# Editing an antibody Fv against an Actinomycetes MBL fold metallo-hydrolase

A tryptophan, set in a helix that also carries two consecutive arginines, marked the site approached by an antibody Fv on an MBL fold metallo-hydrolase from Actinomycetes. Every structure and binding change described here came from computational prediction, not measurement.

Target sequence: MSSTPGPPRDIGPFRITAVPAVDGLGNPQLNWVVDAEGQRVFHGGDTMFHGYWWLIARRFSPFDAALLPANGAVVEAPHLQPPSPLPAALDPRQAAAAAEILDARYAVPIHYEPKQPDKIAGYVEVHDPEDVLRTYAGRRAHMLTVGKWLDLTS

Starting Fv: VH: EVQLVESGGGLVQPDGSLRLSCAVSGYTLGDFTLYNWIRQAPGKGLEWVASVLEDDTTDYNPSVKGRITISRDDSKNTFYLQMNSLRAEDTAVYYCARTNHEPYLPTMDVWGQGTLVTVSS VL: DIQLTQSPSSLSASVGDRVTITCRASQSLDYGFFDALNWYQQKPGKAPKLLIYAASSLQSGVPSRFSGSGSGTDFTLTISSLQPEDFATYYCQQFGPRGWTFGQGTKVEIK

Backbone model:
């Protein structure tokens, strides 16, 4: 599949559609719209912020939930000169903005460390991503603990 | 190089119909890109008319809804504006434009030269 | 529906003058880290040309005498030293999921 949405695919009770996204190097990637039982979920994967949110919203909004990166990861590898200070994935402020544009009932952060981030060589994440998301997304912000469920019918 | 070329403008009587075409070259329709019609009455500002996405998702300015239809034909790499029940206020230069989605939000980066529609008895 | 109101509708200026054009939105265009407002220039008989995106970002190939500022509902386009090629009509624009809105335009004329 290209970075362009193709025909939806049915996998059991789910209908899955690919939509455009951008990876941490600026290359075309895919995100996913999942439809099931009258609910619609956006899965943001490891996307950067881009200009396609408005088109995704135009075709698919509203969303019951948007699963969006919130780690704001920055690559600081010594062999990549000059270092890039730009996030390779959404930070929580950007996730809040994307959720608003998508008209998502919930913004559910993914791909983040809930507490102080551990530094890995050449890889830095934002601090306090849950608190920042609550600040900018307000009532949309919904943190989901491993093994817990979000009930979209309520 | 992406180019958009409008055609189909001309003189038409009130309550008549006209079909405008926007031929696209250097780019293939069906690539998750928003295509637009914008009009400009003589001496007036720009007015968005209609938009179509690659899967026939469409939106219209409320001022023209019900009389004007945007469509596309991917086999001809062309999108269209069908205008019915034309009125004097529909007299304008009609532009087609493509949307660019980088870096952060949509902009109209490529425009055609415009085609004039004159509604006159 | 978001409305964009420009001021003034027209102005007269001389080469070298500093020119300021305002655009007011009926609803906030603030998305936290950018504002969703664009500026276009249109010369007679030509299609519009993008100058500024995201309120303040200069489009590639646009002279640095053009700048954009403002946030929320109030935005400004500035030409720091007007040149002969800058006599044109300027439009602000926003994009939402349900369509595009242009301001009514500001005509900049030679004095």
């Amino acid at each position: 599949m290209s970075s362009t949405p193709g025909p939806p695919r049915d996998i059991g009770p789910f209908r899955i559609t690919a939509v455009p996204a951008v990876d941490g190097l600026g290359n075309p990637q895919l995100n996913w719209v999942v439809d099931a039982e009258g609910q619609r979920v956006f899965h943001g994967g490891d996307t950067m912020f881009h200009g396609y949110w408005w088109l995704i919203a135009r075709r698919f909004s509203p969303f019951d939930a948007a699963l969006l990166p919130a780690n704001g990861a920055v690559v600081e590898a010594p062999h990549l000169q000059p270092p890039s200070p730009l996030p390779a994935a959404l930070d929580p402020r950007q996730a809040a903005a994307a959720a608003e544009i998508l008209d998502a009932r919930y913004a559910v952060p993914i791909h983040y460390e809930p507490k102080q981030p551990d530094k890995i060589a050449g890889y830095v994440e934002v601090h306090d991503p849950e608190d920042v998301l609550r600040t900018y997304a307000g009532r949309r912000a919904h943190m989901l603990t491993v093994g817990k469920w979000l009930d979209l019918t309520s | 190089e992406v180019q958009l070329v409008e055609s189909g403008g001309g003189l038409v009587q009130p309550d008549g119909s006209l079909r405008l075409s926007c031929a696209v070259s250097g780019y293939t329709l069906g690539d998750f890109t928003l295509y637009n019609w914008i009009r400009q009455a003589p001496g007036k500002g720009l007015e968005w008319v209609a938009s179509v996405l690659e899967d026939d998702t469409t939106d219209y300015n409320p001022s023209v809804k019900g009389r004007i239809t945007i469509s596309r034909d991917d086999s001809k790499n062309t999108f269209y504006l069908q205008m019915n029940s034309l009125r004097a206020e529909d007299t304008a230069v009609y532009y087609c434009a493509r949307t660019n989605h980088e870096p952060y939000l949509p902009t109209m980066d490529v425009w055609g030269q415009g085609t004039l529609v004159t509604v006159s008895s | 529906d978001i409305q964009l109101t420009q001021s003034p509708s027209s102005l007269s200026a001389s080469v070298g003058d500093r020119v300021t054009i305002t655009c007011r939105a009926s609803q906030s265009l603030d998305y936290g880290f950018f504002d969703a407002l664009n500026w276009y220039q249109q010369k007679p008989g030509k299609a519009p040309k993008l100058l500024i995106y995201a309120a303040s970002s200069l489009q590639s190939g646009v002279p640095s005498r053009f700048s954009g500022s403002g946030s929320g509902t109030d935005f400004t386009l500035t030409i720091s030293s007007l040149q002969p090629e800058d006599f044109a009509t300027y439009y602000c624009q926003q994009f939402g999921p349900r369509g595009w809105t242009f301001g009514q335009g500001t005509k900049v004329e030679i004095k």

Numbering ran sequentially along each chain, not by an antibody scheme. Binder residues are labelled heavy or light, and all others belong to the target. Each candidate was built on and compared with the current lead, initially the starting Fv.

## 1. Heavy D59V and light G32R

With heavy D59V and light G32R installed, the Fv was predicted to be an inferior binder. In CDR-H2, heavy Val59 still touched Arg58 but lacked the aspartate's salt bridge. In CDR-L1, light Arg32 traded a backbone hydrogen bond to Arg93 for a salt bridge with Glu100, which lost contact with light Tyr31. The new ion pair apparently did not offset these losses.

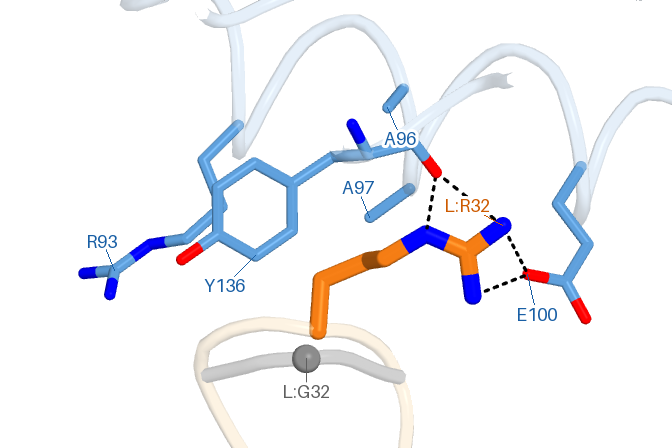
Light G32R near target Arg93, Glu100 and Tyr136, with the old side chain gray, the new one orange and target residues blue. In every panel, a dashed line is a polar contact in that particular model; the text follows the consensus of the predictions, so the two can differ.

## 2. Heavy F32Y and light F34L

Heavy F32Y with light F34L had essentially no predicted effect, and neither was kept. In CDR-H1, heavy Tyr32 remained against Pro5, Pro20, Tyr52 and Leu55, losing Ile56 but hydrogen bonding to Arg59. In CDR-L1, light Leu34 retained Phe49 but lost Trp54. Gains and losses may have cancelled.

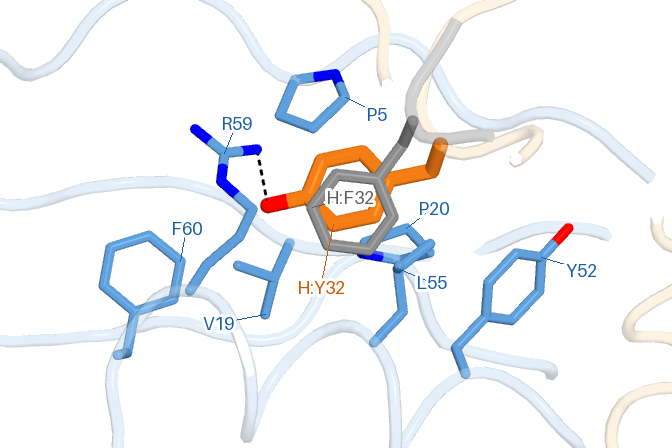
Heavy F32Y among target Pro5, Pro20, Tyr52, Leu55 and Arg59.

## 3. Heavy D59Q and light F33Y

In the heavy D59Q, light F33Y variant, predicted recognition of the target was poorer. Neutral heavy Gln59 gave up the Arg58 salt bridge. Light Phe33 of CDR-L1 had lain against Phe49, Gln94 and Ala97, whereas tyrosine kept only Gln94, suggesting that its hydroxyl fitted poorly there.

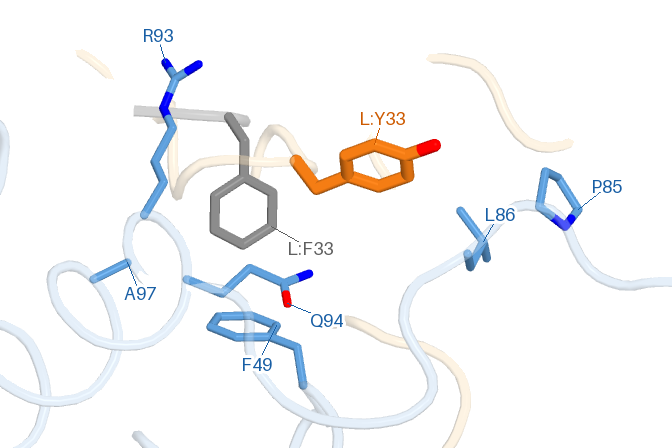
Light F33Y beside target Phe49, Gln94 and Ala97.

## 4. Heavy P106S and light F34I

With heavy P106S and light F34I, modelled binding weakened. Heavy Pro106 of CDR-H3 and light Phe34 had both rested on Trp54. Their replacements only grazed it, and light Ile34 also lost Phe49. The broad indole ring probably needed more nonpolar cover than this pair supplied.

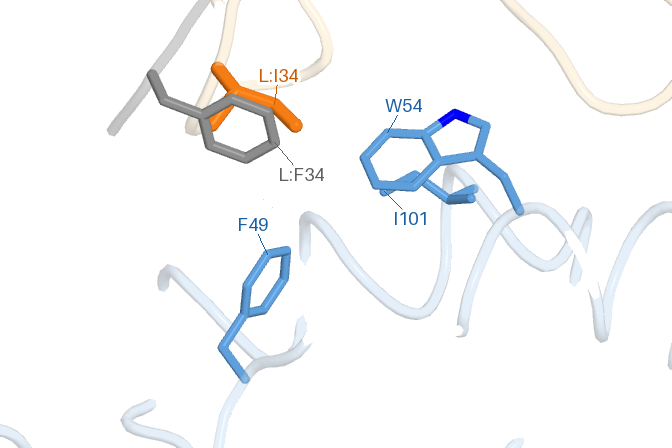
Light F34I with target Phe49, Trp54 and Ile101.

## 5. Heavy D55E and light G99S

Heavy D55E with light G99S was predicted to enhance affinity, and this candidate became the current lead. In CDR-H2, heavy Glu55 lost the aspartate's salt bridge to Arg59 and made no lasting contact. In CDR-L3, light Ser99 only brushed Arg58, as glycine had.

The edited residues themselves therefore did not explain the gain. It may have come from neighbors settling around Arg58, which gained contact with heavy Thr57 and a hydrogen bond to the light Pro97 backbone.

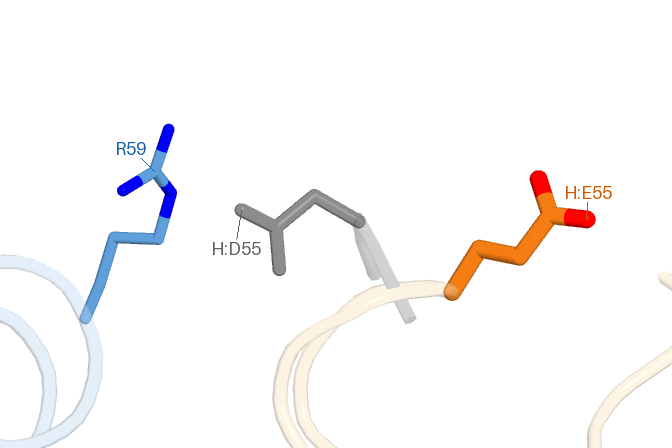
Heavy D55E near target Arg59.

## 6. Heavy L34R and light S99L

With heavy L34R and light S99L installed, the Fv was predicted to be a far inferior binder, and it could not be placed reliably on the target. Heavy Leu34 of CDR-H1 had touched Leu55 and Arg58. Arginine there may have repelled Arg58, while light Leu99 may have crowded the adjacent loop.

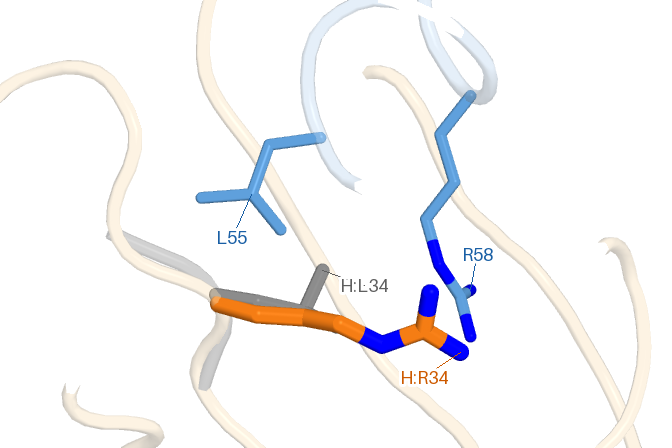
Heavy L34R near target Leu55 and Arg58, with the variant laid onto the earlier pose.

## 7. Heavy P106M and light F33L

Heavy P106M with light F33L had little predicted effect, so the current lead stood. Heavy Met106 maintained contact with Trp54, and light Leu33 preserved the phenylalanine's contacts with Phe49, Arg93, Gln94 and Ala97. Neither position seemed to require a ring.

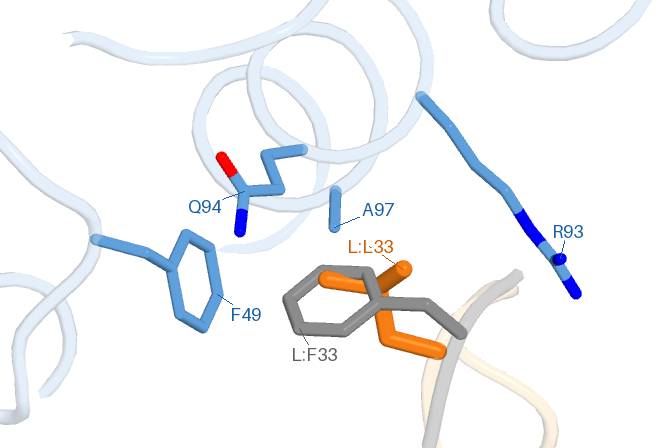
Light F33L against target Phe49, Arg93, Gln94 and Ala97.

## 8. Heavy L34H and heavy H101K

In the heavy L34H, H101K variant, predicted recognition was much poorer, and no dependable complex emerged. Heavy His101 of CDR-H3 had lain against Gly51 and hydrogen bonded to Tyr52, an arrangement a flexible, charged lysine might not reproduce. Heavy position 34 again became polar beside Leu55. Either edit could have been responsible.

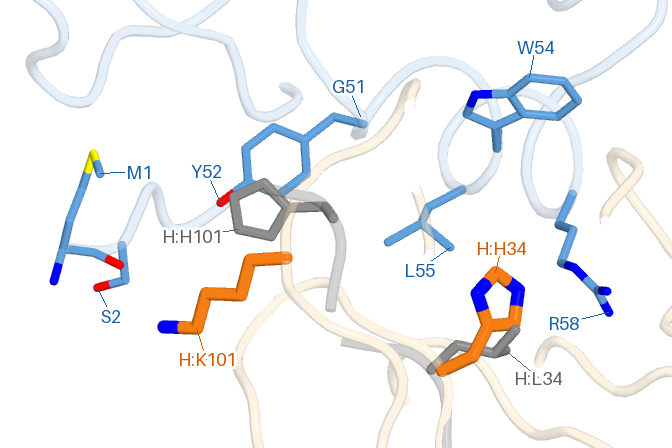
Heavy H101K and L34H near target Gly51, Tyr52, Leu55 and Arg58, with the variant laid onto the earlier pose.

## 9. Heavy E102G and light W100S

With heavy E102G and light W100S, modelled binding improved, and both edits entered the current lead. Heavy Glu102 of CDR-H3 had lacked a consistent partner, whereas glycine formed a main-chain hydrogen bond with Gly51. Heavy Phe32 also reached Val19 and Phe60, and heavy Pro106 reached Leu55.

In CDR-L3, light Ser100 merely skimmed Arg58, as tryptophan had. Removing two largely unengaged side chains plausibly allowed closer seating, although their contributions were not separated.

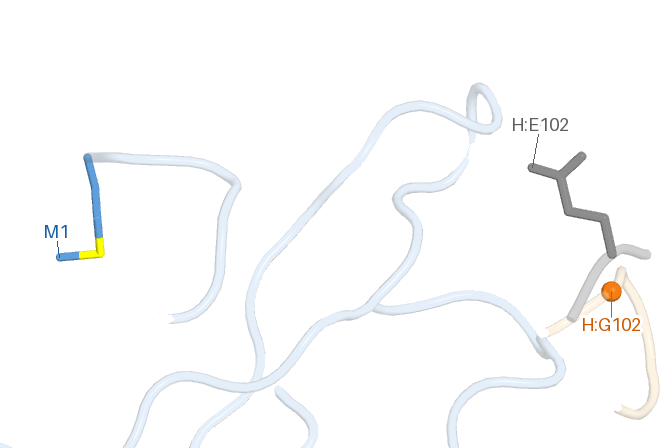
Heavy E102G with target Met1.

## 10. Light F34M and light F95Y

Light F34M with light F95Y was predicted to reduce affinity. Light Met34 lost Phe49 and scarcely reached Trp54. Light Phe95 of CDR-L3 had contacted Trp54, Leu55 and Arg58; tyrosine kept Trp54 and hydrogen bonded to Arg58 but lost Leu55. The added polar bond seemed a poor exchange for nonpolar packing.

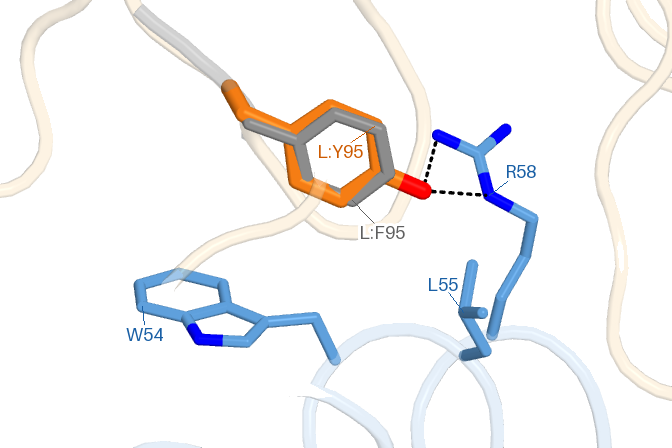
Light F95Y beside target Trp54, Leu55 and Arg58.

## 11. Heavy T57D and light F95M

With heavy T57D and light F95M installed, the Fv was predicted to be a weaker binder. In CDR-H2, heavy Asp57 gained a salt bridge to Arg58 but lost the threonine's contact with Arg59. Light Met95 kept only marginal contact with Trp54, and light Arg98 came close to the like-charged Arg58. Added charge pairing apparently could not compensate for the looser fit.

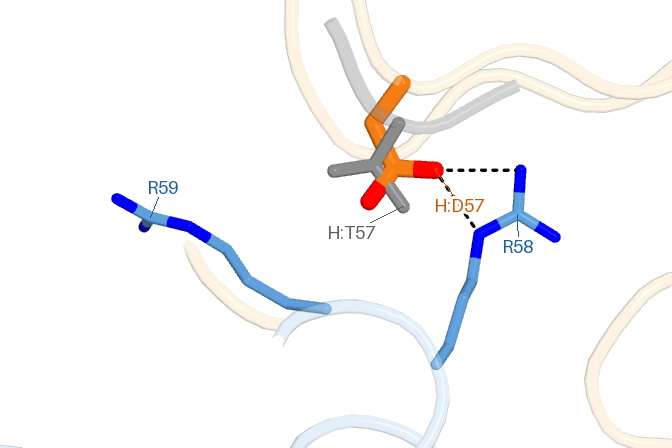
Heavy T57D beside target Arg58 and Arg59.

## 12. Heavy G102D and light R98I

Heavy G102D with light R98I was computed to be unfavorable for binding. Heavy Asp102 lost the main-chain bond to Gly51, although heavy His101 took one up. The contacts gained by heavy Phe32 and Pro106 in candidate 9 disappeared, consistent with glycine permitting a closer approach. In CDR-L3, light Arg98 had bonded to the Arg58 backbone, whereas isoleucine bonded to Arg58 through its own backbone.

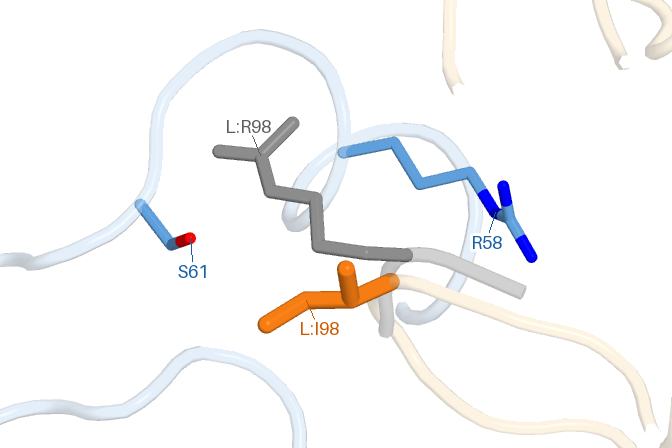
Light R98I near target Arg58 and Ser61.

## 13. Light P97R and light S100N

In the light P97R, S100N variant, predicted recognition was intact but no better, and the edits were set aside. Light Arg97 kept the proline's backbone bond to Arg58 and added bonds to the backbones of Glu100 and Ile101, while light Arg98 lost its bond to Arg58. Light Asn100 remained peripheral. The extra bonds brought no evident net benefit.

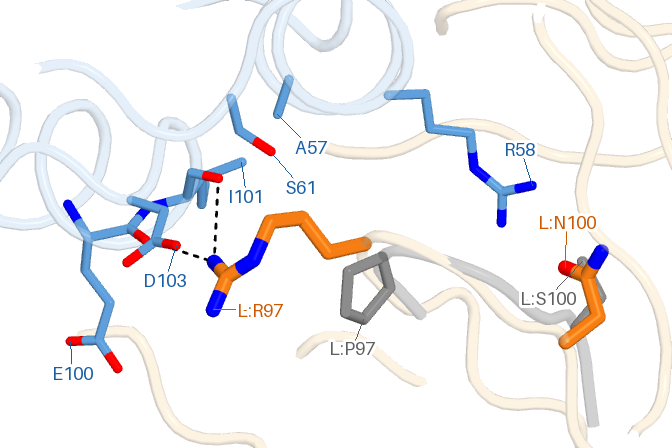
Light P97R and S100N near target Arg58, Glu100, Ile101 and Asp103.

## 14. Heavy D59R and light S99V

With heavy D59R and light S99V, modelled binding weakened sharply, leaving the Fv's placement uncertain. Heavy Arg59 replaced a salt-bridge partner of Arg58 with a like charge, probably causing repulsion. Light Ser99 had bonded to Arg58 through its backbone, and branched valine may have distorted that turn.

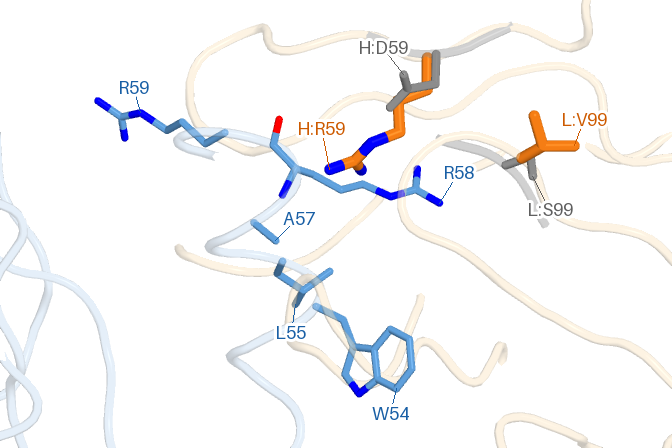
Heavy D59R and light S99V near target Trp54, Arg58 and Arg59, with the variant laid onto the earlier pose.

## 15. Heavy T57S and heavy P106I

Heavy T57S with heavy P106I was predicted to reduce affinity greatly. Heavy Ser57 hydrogen bonded to Arg58 but lost the threonine's packing against both arginines. Heavy Ile106 kept Trp54 but lost Leu55, and light Phe95 lost both. Since methionine had been tolerated at heavy position 106, isoleucine's branching may have disturbed this cluster.

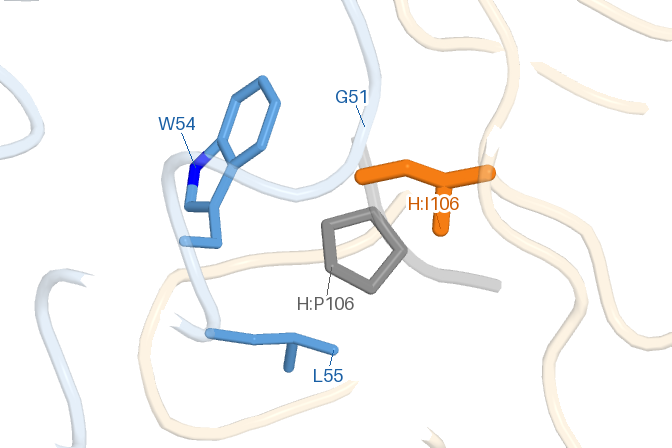
Heavy P106I beside target Gly51, Trp54 and Leu55.

## 16. Light Y31E and light F34Q

With light Y31E and F34Q installed, the Fv was predicted to be a much poorer binder. Light Tyr31 of CDR-L1 had spanned Trp54, Ala97, Glu100 and Ile101. Glutamate kept only Trp54 and may have been repelled by Glu100, while light Gln34 disengaged from Phe49 and Trp54. Polar side chains seemed ill suited to this largely hydrophobic surface.

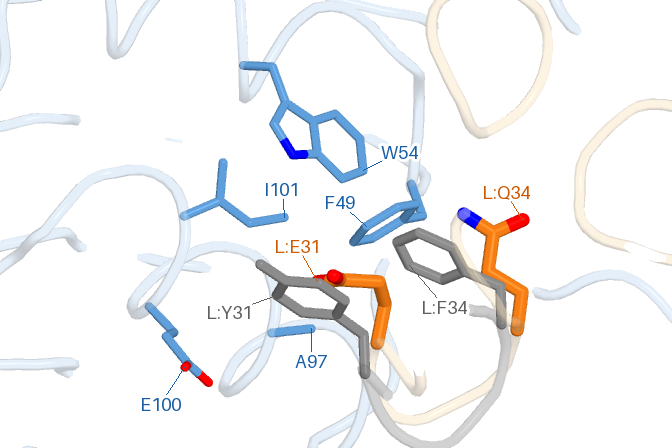
Light Y31E and F34Q near target Phe49, Trp54, Ala97, Glu100 and Ile101.

## 17. Light Y31N and light F33D

Light Y31N with light F33D was computed to be strongly unfavorable. The shorter light Asn31 only grazed the tyrosine's partners. Light Asp33 formed a salt bridge with Arg93 but lost Phe49, Gln94 and Ala97. Again, an ion pair apparently failed to replace nonpolar contact.

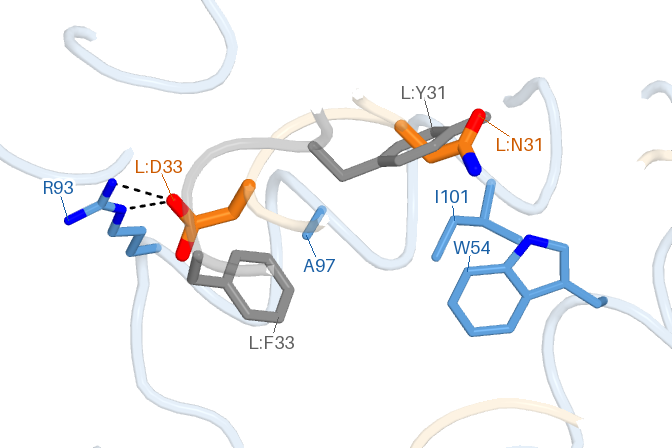
Light F33D and Y31N near target Trp54, Arg93, Ala97 and Ile101, with the old binder laid onto the new pose.

## The final design and what the predictions favored

Candidate 9 was the best overall, carrying heavy D55E and E102G with light G99S and W100S. It was predicted to bind far better than the starting Fv, through a confidently modelled interface.

Final Fv: VH: EVQLVESGGGLVQPDGSLRLSCAVSGYTLGDFTLYNWIRQAPGKGLEWVASVLEEDTTDYNPSVKGRITISRDDSKNTFYLQMNSLRAEDTAVYYCARTNHGPYLPTMDVWGQGTLVTVSS VL: DIQLTQSPSSLSASVGDRVTITCRASQSLDYGFFDALNWYQQKPGKAPKLLIYAASSLQSGVPSRFSGSGSGTDFTLTISSLQPEDFATYYCQQFGPRSSTFGQGTKVEIK

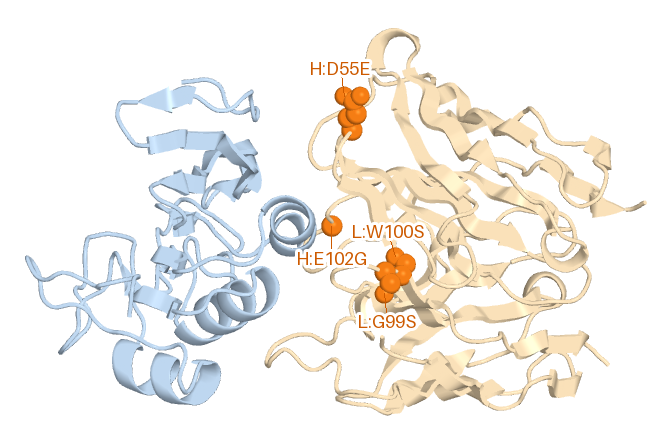
The final complex, with the target pale blue, the binder pale orange and side chains differing from the start as orange spheres.

Because edits came in pairs, preferences at single positions remained inferences. The predictions favored nonpolar cover for Trp54 and its neighbors Phe49 and Leu55. This came from aromatic rings at light 31, 34 and 95, phenylalanine or leucine at light 33, and proline or methionine at heavy 106. Heavy Phe32 covered the adjoining patch around Pro20, Tyr52 and Phe60.

Arg58 was best met by heavy Asp59, Thr57 and Leu34, together with backbone hydrogen bonds from CDR-L3, while heavy Glu54 paired with Arg59. Near Gly51 and Tyr52, the predictions favored heavy His101 followed by glycine. Small polar residues suited light 99 and 100.

The predictions argued against losing the acid at heavy 59, placing polar or positive residues at heavy 34, and adding hydrophobic bulk at light 99. Above all, they disfavored gaining a salt bridge or hydrogen bond at the expense of packing around Trp54 and Phe49.